# Designing a nanobody against phosphatase NudJ

Target, phosphatase NudJ: MCWTPHATVATIVERDGRFLMVEENSDGKRVFNQPAGHVEEDETIVAAAVRETLEETGWQVRPESLVGLYTYKAPSNGVTYYRFCFVATLLARGQDYRLDDDIIATHWFSRDELHERHDQLRSPLVLQCIDDYLAGRRYPLEFVTEHSALRSDPTSP

Starting nanobody, numbered sequentially along the chain: QVQLVESGGGLVQTGGSLRLSCAASGRSLRNYVIGWFRQAPGKEREFVSSIYWRRGVTFYANSVKGRFTISRDNAKNTVYLQMNSLKAEDTAVYYCAAMRISGGTVDFAENYEYWGQGTQVTVSS

Modelled complex:
Amino acid sequence: MCWTPHATVATIVERDGRFLMVEENSDGKRVFNQPAGHVEEDETIVAAAVRETLEETGWQVRPESLVGLYTYKAPSNGVTYYRFCFVATLLARGQDYRLDDDIIATHWFSRDELHERHDQLRSPLVLQCIDDYLAGRRYPLEFVTEHSALRSDPTSP
Amino acid sequence: QVQLVESGGGLVQTGGSLRLSCAASGRSLRNYVIGWFRQAPGKEREFVSSIYWRRGVTFYANSVKGRFTISRDNAKNTVYLQMNSLKAEDTAVYYCAAMRISGGTVDFAENYEYWGQGTQVTVSS
């Protein structure tokens, strides 16, 4: 099979100086990450960010901007990830939510609390994305341009 | 194209129960939120409840929390709204609607792409 990178999304949500984080099982270890996951077939990158955040945390969010596109080759599995990291604001809180088997809990951590947990972060990108966000790095959402063929009815008004 | 057909409306006494159904057809509902809005005469259309099809995450207006329950049946492509402890203020035409989960907040009717014809619910004392 040919080599393929993995396209992934992540969402930074800040509330009162704290960041929405997911605690998950990853290869038998408990780690912390932003709400994050793979872009799926026939799904736009921005829509994937909304979907993963809702599914992992129960929060509907509105992506506002892109912090960056990050590449990372994970030592644990050798996979190259292309991570689109968005800034998002909270919309609606879902109810009757059941987390995936791999999702243990959600948390609100400060940057300092995440630094203290450095060895439990899913990857070096977790803090890097937050530090870039705190430094004010923002790109407009339109930097990620999605062709309309991915919509369910691209010819509807 | 998603087509939505409501059923189950009718007349019920205060404190009673009704179950509304919304049968969906057409495209896959995988990344859609399906929900209910209602409109009483002379009032704006208001959000009642919705469900994210894929994972079953539910949303409720404060006025119906604890009384109404939304659910779905994947085999029948149908969303149900179980309405208990009905009050006169619940009298309205109930509309089923669908939006993509990325289409904006679930409680804003303008974000919904597809709408049913509506079913009347009348709560009498």

All structures and binding outcomes here are computed predictions, not measurements.

## CDR2 and its flanking loops

The binder's Tyr52 rests against Leu54 and Glu55 on a target helix and hydrogen-bonds to that glutamate. Is the starting design improved by Y52H?

It appears not; predicted binding worsens sharply, and no reliable pose emerges. Histidine may be too short to reproduce tyrosine's packing and hydrogen bond.

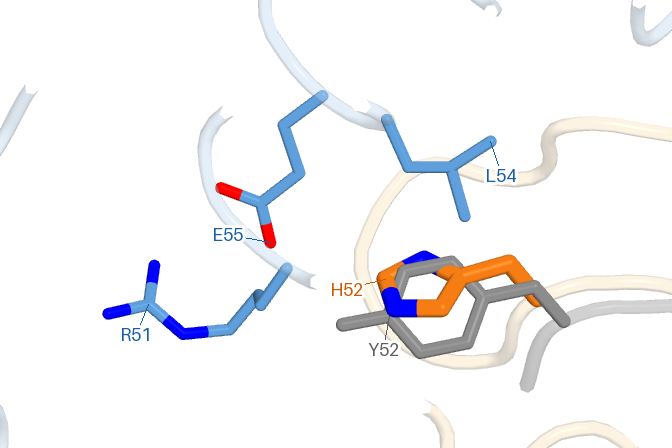
Y52H beside target Arg51, Leu54 and Glu55, with the old side chain gray, the new one orange and target residues blue. The close-ups each come from a single predicted structure, whose polar contacts are dashed; the description keeps to bonds found in a majority of the models.

Binder Tyr32 grazes target Ser152, Arg55 forms salt bridges with target Glu55 and Asp100, and Phe59 lies on target Ala92, Arg93 and Gly94. How would binding shift with Y32V/R55Y/F59W?

It would likely weaken greatly. The mutant has no convincing placement on the target. Lost charge pairing and an oversized ring are plausible causes, but the substitutions cannot be separated.

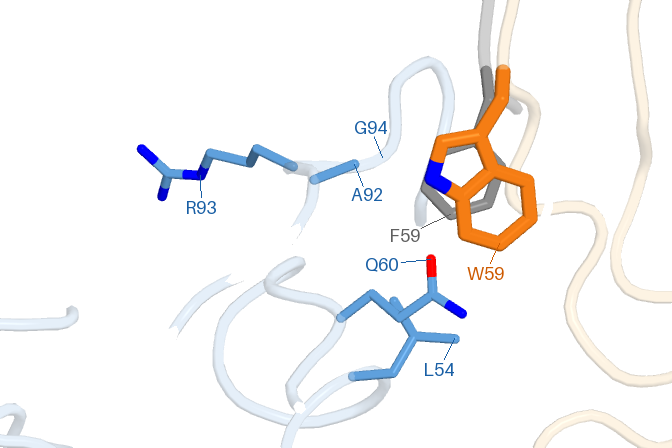
F59W near target Leu54, Gln60, Ala92, Arg93 and Gly94.

Binder Val57 nestles against target Leu54, Gly94 and Tyr97, while Val106 brushes target Gln60 and Ala92. Does V57A/V106S leave binding better or worse?

Far worse, by prediction, with no trustworthy pose. Both substitutions remove nonpolar surface, which may loosen the fit. The starting design remains the running best.

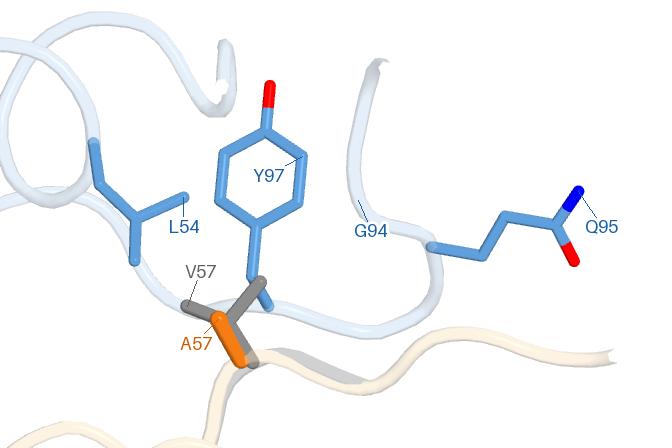
V57A among target Leu54, Gly94, Gln95 and Tyr97.

Binder Arg30 forms a salt bridge with target Glu40, and Thr105 only skims target Gln60 and Leu91. What is the verdict on R30K/T105D?

Favourable: predicted binding improves, and this mutant becomes the running best. Lys30 keeps the bridge, Asp105 skims the same residues, and binder Val57 loses contact with target Leu54. These contacts do not explain the gain.

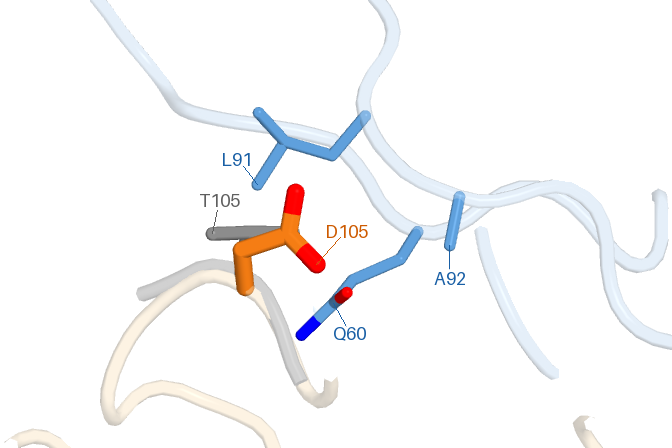
T105D beside target Gln60, Leu91 and Ala92.

Binder Tyr52 hydrogen-bonds to target Glu55, while Arg54 pairs with target Glu40 and Glu55, close to the target's like-charged Arg51. What happens to affinity when Y52F/R54H is introduced?

Predicted affinity falls steeply, and the pose becomes uncertain. Phenylalanine lacks the hydroxyl, and histidine is shorter than arginine and mostly neutral, so both probably suit this acidic patch poorly.

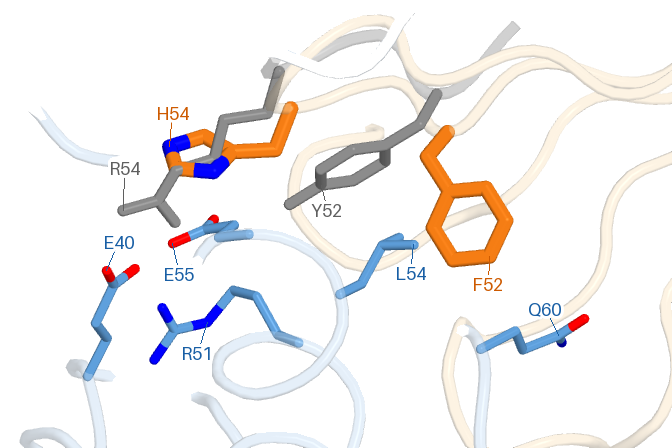
Y52F/R54H near target Glu40, Arg51, Leu54 and Glu55.

Binder Val57 now contacts target Gly94 and Tyr97. Imagine a mutant that differs from the running best only by V57I. How would its affinity compare?

Its predicted affinity is higher, and V57I is carried forward. Ile57 keeps both contacts and also reaches target Leu54. The extra carbon probably fills a gap between the target's helix and loop.

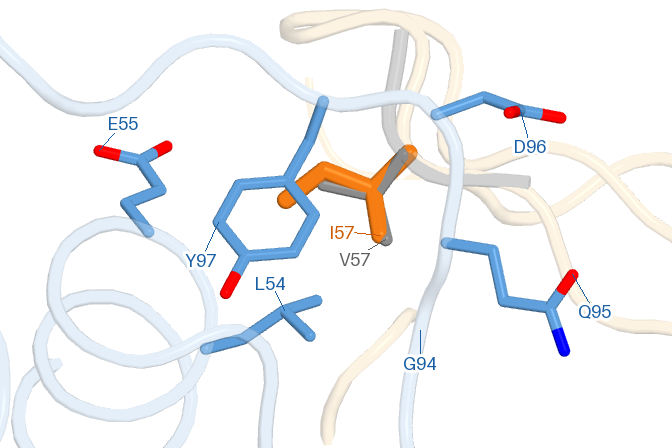
V57I among target Leu54, Gly94 and Tyr97.

## The target helix and neighbouring strands

Binder Arg55 bridges target Glu55 and Asp100 and hydrogen-bonds to the backbone of target Arg98. Ile57 touches target Leu54, Gly94 and Tyr97, and Ser102 meets target Ala47 and Val50. Is the binder improved by R55V/I57L/S102N?

It appears not; modelled binding is much weaker. Leu57 keeps its neighbours and adds target Gly58, and Asn102 keeps serine's contacts. Val55 merely leans on target Glu55, making the loss of arginine's polar bonds the likeliest cause.

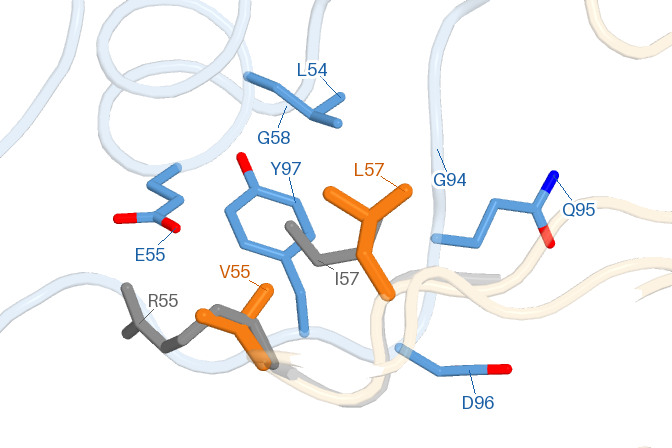
R55V/I57L near target Leu54, Glu55, Gly58, Gly94 and Tyr97.

Binder Val33, in CDR1, has no lasting contact with the target. How would binding shift with V33I?

It would probably not shift, so valine stays. Ile33 makes no steady contact either. Binder Ile101 trades its backbone hydrogen bond to target Gln60 for packing against target Arg51, and Ser102 loses its helix contacts, apparently at little net cost.

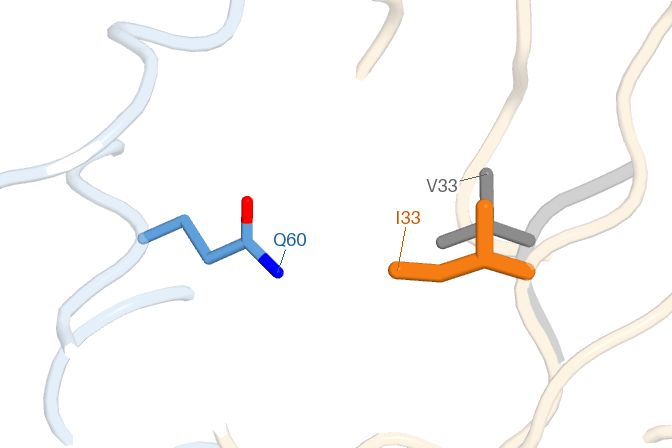
V33I with target Gln60.

The ring of binder Phe59 covers target Ala92, Arg93 and Gly94. Does F59E bind better or worse than the running best?

Much worse, in the prediction, and no dependable pose is found. Although a target arginine is nearby, this stretch seems to need a broad nonpolar face, which glutamate cannot supply.

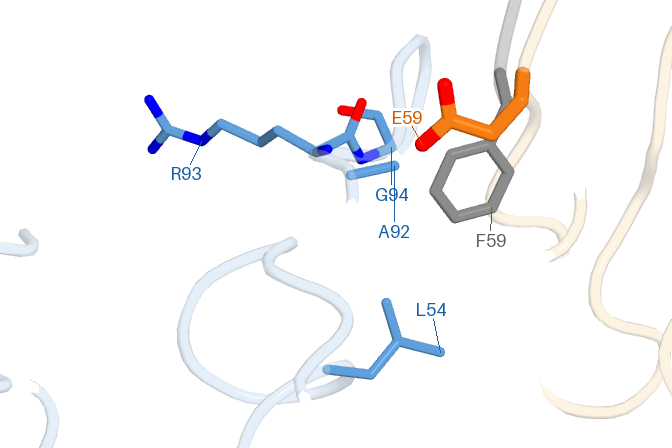
F59E beside target Leu54, Ala92, Arg93 and Gly94.

In the binder's CDR3, Asp105 now rests on target Leu91, while Arg100 and Phe108 have no regular target partners. What is the verdict on R100G/D105Y/F108L?

Unfavourable, with far weaker predicted binding. Tyr105 still meets target Leu91, and the other two positions remain unengaged. However, binder Val106 loses a backbone hydrogen bond to target Gln60, and Ser102 loses target Ala47. The substitutions may disturb the loop's shape, for instance through glycine's flexibility.

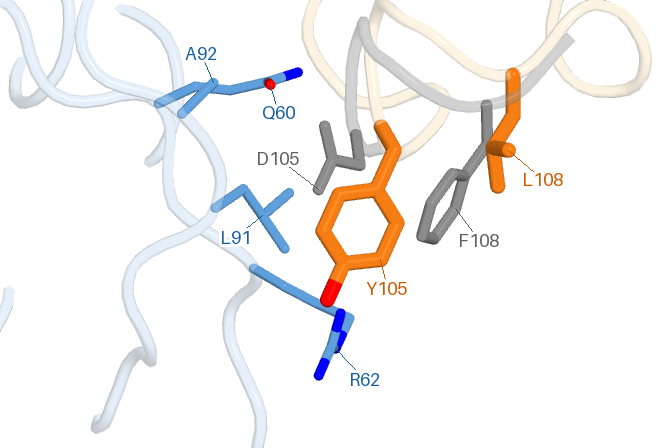
D105Y/F108L near target Gln60, Arg62, Leu91 and Ala92.

Binder Arg55 holds target Glu55, Asp100 and the backbone of Arg98. What happens to affinity when R55V is introduced alone?

Computed affinity drops sharply. Val55 lies against target Arg51 and Glu55, but the salt bridges and hydrogen bond are gone. Packing apparently cannot replace a long, positive side chain here, and this substitution could by itself account for the R55V/I57L/S102N result.

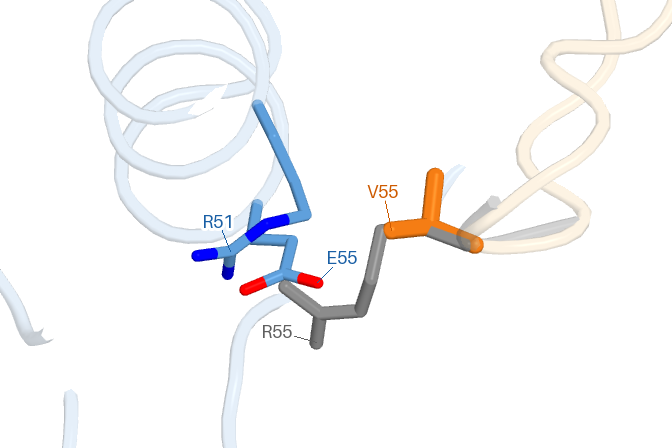
R55V beside target Arg51 and Glu55, with the old binder laid onto the new pose.

Binder Tyr52 engages target Leu54 and Glu55, and Phe59 spans target Ala92 to Gly94. How would the affinity of a mutant carrying Y52F/F59H compare with the running best?

It is expected to be far lower. Phe52 keeps the packing but loses the hydrogen bond to target Glu55, and His59 retains only target Ala92. CDR3 also sheds contacts with target Gln60 and Val50. The missing hydroxyl, the smaller polar ring, or both may be responsible.

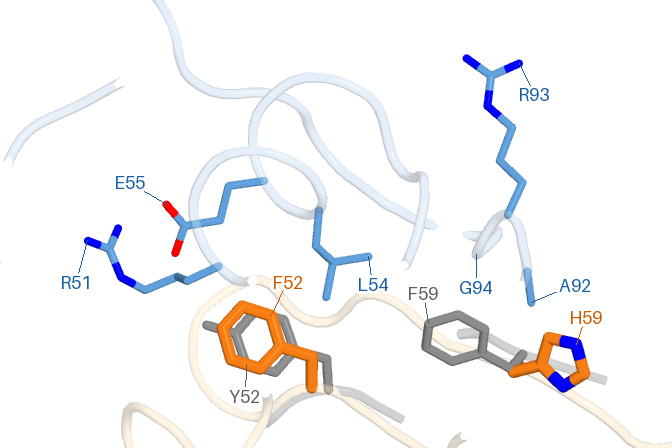
Y52F/F59H near target Leu54, Glu55, Ala92, Arg93 and Gly94.

## CDR3 and its border with CDR2

Binder Ser102 sits against Ala47 and Val50 of the target helix. Is the binder improved by S102T?

It appears not; predicted binding is about unchanged, and serine stays. Thr102 touches the same pair, suggesting that its extra methyl group fits but adds little. Elsewhere, binder Ile101 swaps target Leu54 for Arg51, and Lys30 loses its bridge to target Glu40.

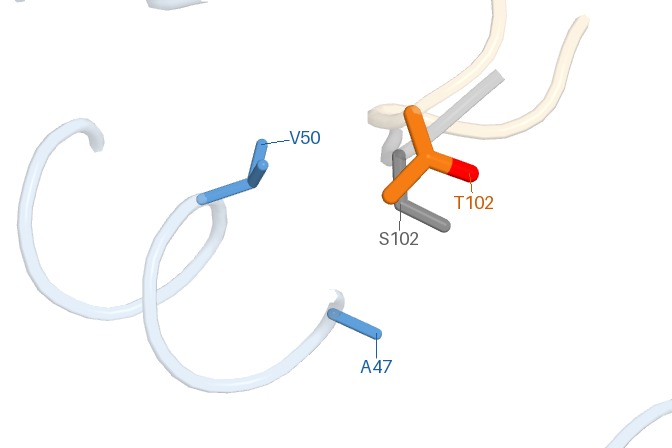
S102T against target Ala47 and Val50.

Binder Ile101 touches target Leu54 and bonds through its backbone to target Gln60. Ser102 meets target Ala47 and Val50, and Asp107 has no steady partner. How would binding shift with I101V/S102A/D107Q?

It would probably strengthen, and this mutant becomes the running best. Val101 only grazes the target, Ala102 keeps serine's contacts, and Gln107 brushes target Ala92. Binder Phe59 and Val106 both gain packing against target Gln60. Alanine may better match its nonpolar neighbours, or the loop may settle more snugly, but no single substitution can be credited.

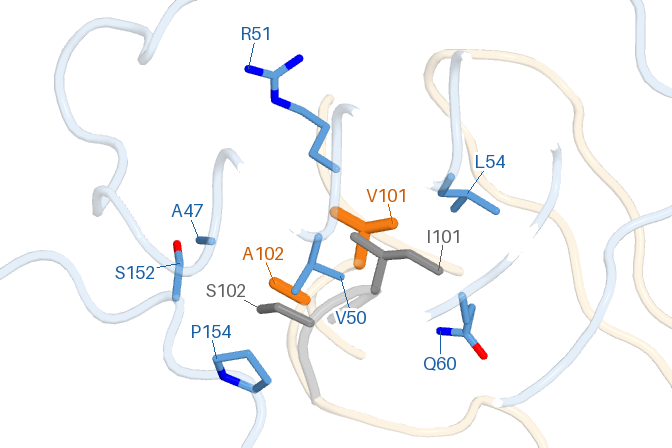
I101V/S102A near target Ala47, Val50, Arg51, Leu54 and Gln60.

Binder Phe59 now covers target Gln60 as well as Ala92 to Gly94, and Asp105 rests on target Leu91. Does F59I/D105W leave binding better or worse?

Far worse, as modelled. Ile59 scarcely reaches the stretch from Ala92 to Gly94. Trp105 keeps target Leu91, but binder Val106 loses its hydrogen bond and packing with target Gln60. A branched side chain probably cannot replace the flat ring, and tryptophan's bulk may also displace CDR3.

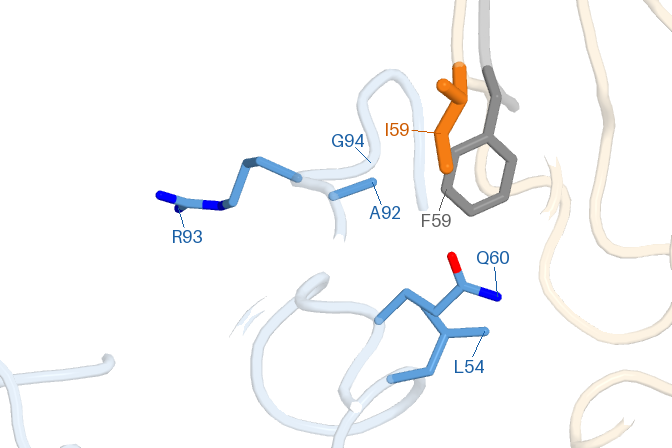
F59I beside target Gln60, Ala92, Arg93 and Gly94.

## The acidic patch and the surface around target Gln60

Binder Arg54 pairs with target Glu40 and Glu55, and Arg55 with target Glu55 and Asp100. What is the verdict on R54Y/R55M?

Strongly unfavourable for predicted binding. The pose shifts, placing Tyr54 against target Glu40 and Arg51, and Met55 against target Arg51 and Leu54. Binder Tyr52 loses target Glu55, while CDR1 picks up target Glu41 and Asp42. The arginines' salt bridges probably help fix the binder's orientation.

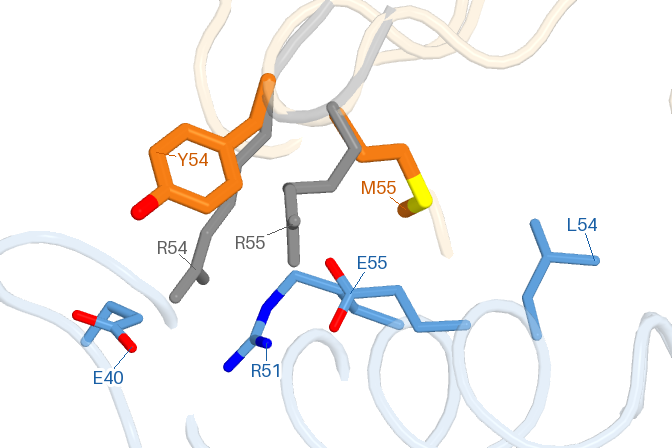
R54Y/R55M near target Glu40, Arg51, Leu54 and Glu55, with the old binder laid onto the new pose.

Binder Ala102 touches target Ala47 and Val50, and Asp105 touches target Leu91. What happens to affinity with A102P/D105E?

Predicted affinity falls a long way. Both new residues keep those partners, but binder Phe59 and Val106 no longer press against target Gln60. Proline's rigid backbone or glutamate's added length may distort the loop, though the contacts only partly explain so large a loss.

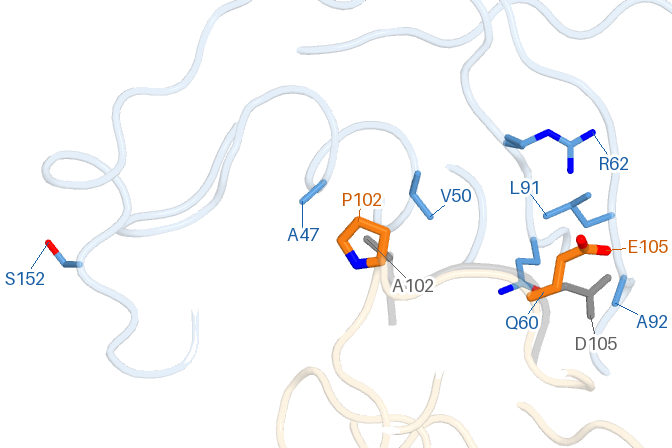
A102P/D105E near target Ala47, Val50, Gln60 and Leu91.

Binder Arg54 bridges target Glu40 and Glu55, Phe59 covers target Gln60 and Ala92 to Gly94, and Glu110 has no steady target contact. Imagine the running best with R54I/F59M/E110R. How would its affinity compare?

Its predicted affinity is lower. In a shifted pose, Ile54 meets target Glu40 and Glu43, Met59 keeps only target Gln60 and Gly94, and Arg110 stays unengaged. Binder Tyr52 loses target Glu55, and Arg55 loses target Asp100. New CDR1 contacts, including a salt bridge from Lys30 to target Asp42, seem insufficient to compensate.

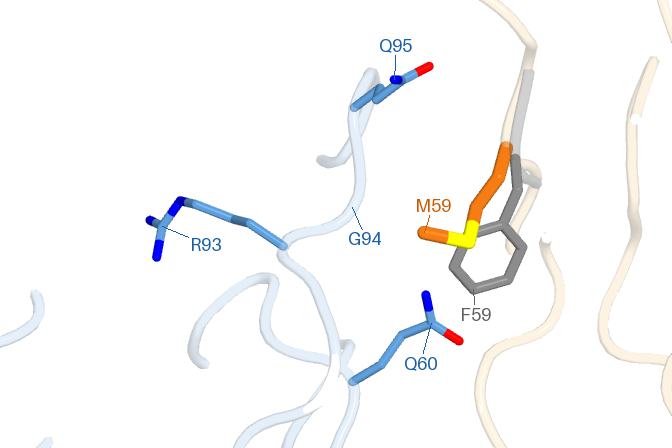
F59M near target Gln60, Arg93, Gly94 and Gln95, with the old binder laid onto the new pose.

## The whole interface

The best design overall carries R30K/V57I/I101V/S102A/T105D/D107Q. It is predicted to bind far better than the starting nanobody, with a confidently modelled interface.

Its sequence: QVQLVESGGGLVQTGGSLRLSCAASGRSLKNYVIGWFRQAPGKEREFVSSIYWRRGITFYANSVKGRFTISRDNAKNTVYLQMNSLKAEDTAVYYCAAMRVAGGDVQFAENYEYWGQGTQVTVSS

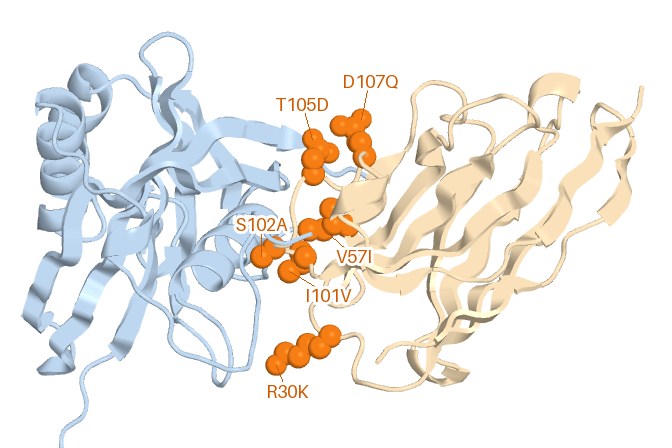
The final complex, with the target pale blue, the binder pale orange and side chains that differ from the start as orange spheres.

The predictions favour a binder that meets the target's Glu40, Glu55 and Asp100 with long, positive side chains at positions 54 and 55, supported by a hydrogen-bonding tyrosine at 52. Single substitutions support Tyr52 and Arg55, whereas the case for Arg54 rests on combined ones. Either lysine or arginine at binder position 30 reaches target Glu40.

Beside these charges, the predictions favour close nonpolar packing: isoleucine at 57 between target Leu54, Gly94 and Tyr97, and phenylalanine at 59 across target Gln60 and Ala92 to Gly94. Binder Thr58 hydrogen-bonds to target Gln95 and Asp96, although no mutant tests it.

In CDR3, they favour a small residue at 102 against target Ala47 and Val50, aspartate at 105 beside target Leu91, and a loop shape that lets the backbones of Gly104 and Val106 bond to target Gln60. These preferences are less certain, since they come mostly from combined substitutions.

The predictions argue against removing the CDR2 charges or replacing binder Tyr52 or Phe59 and, more tentatively, against shrinking position 57, placing proline at 102 or enlarging position 105.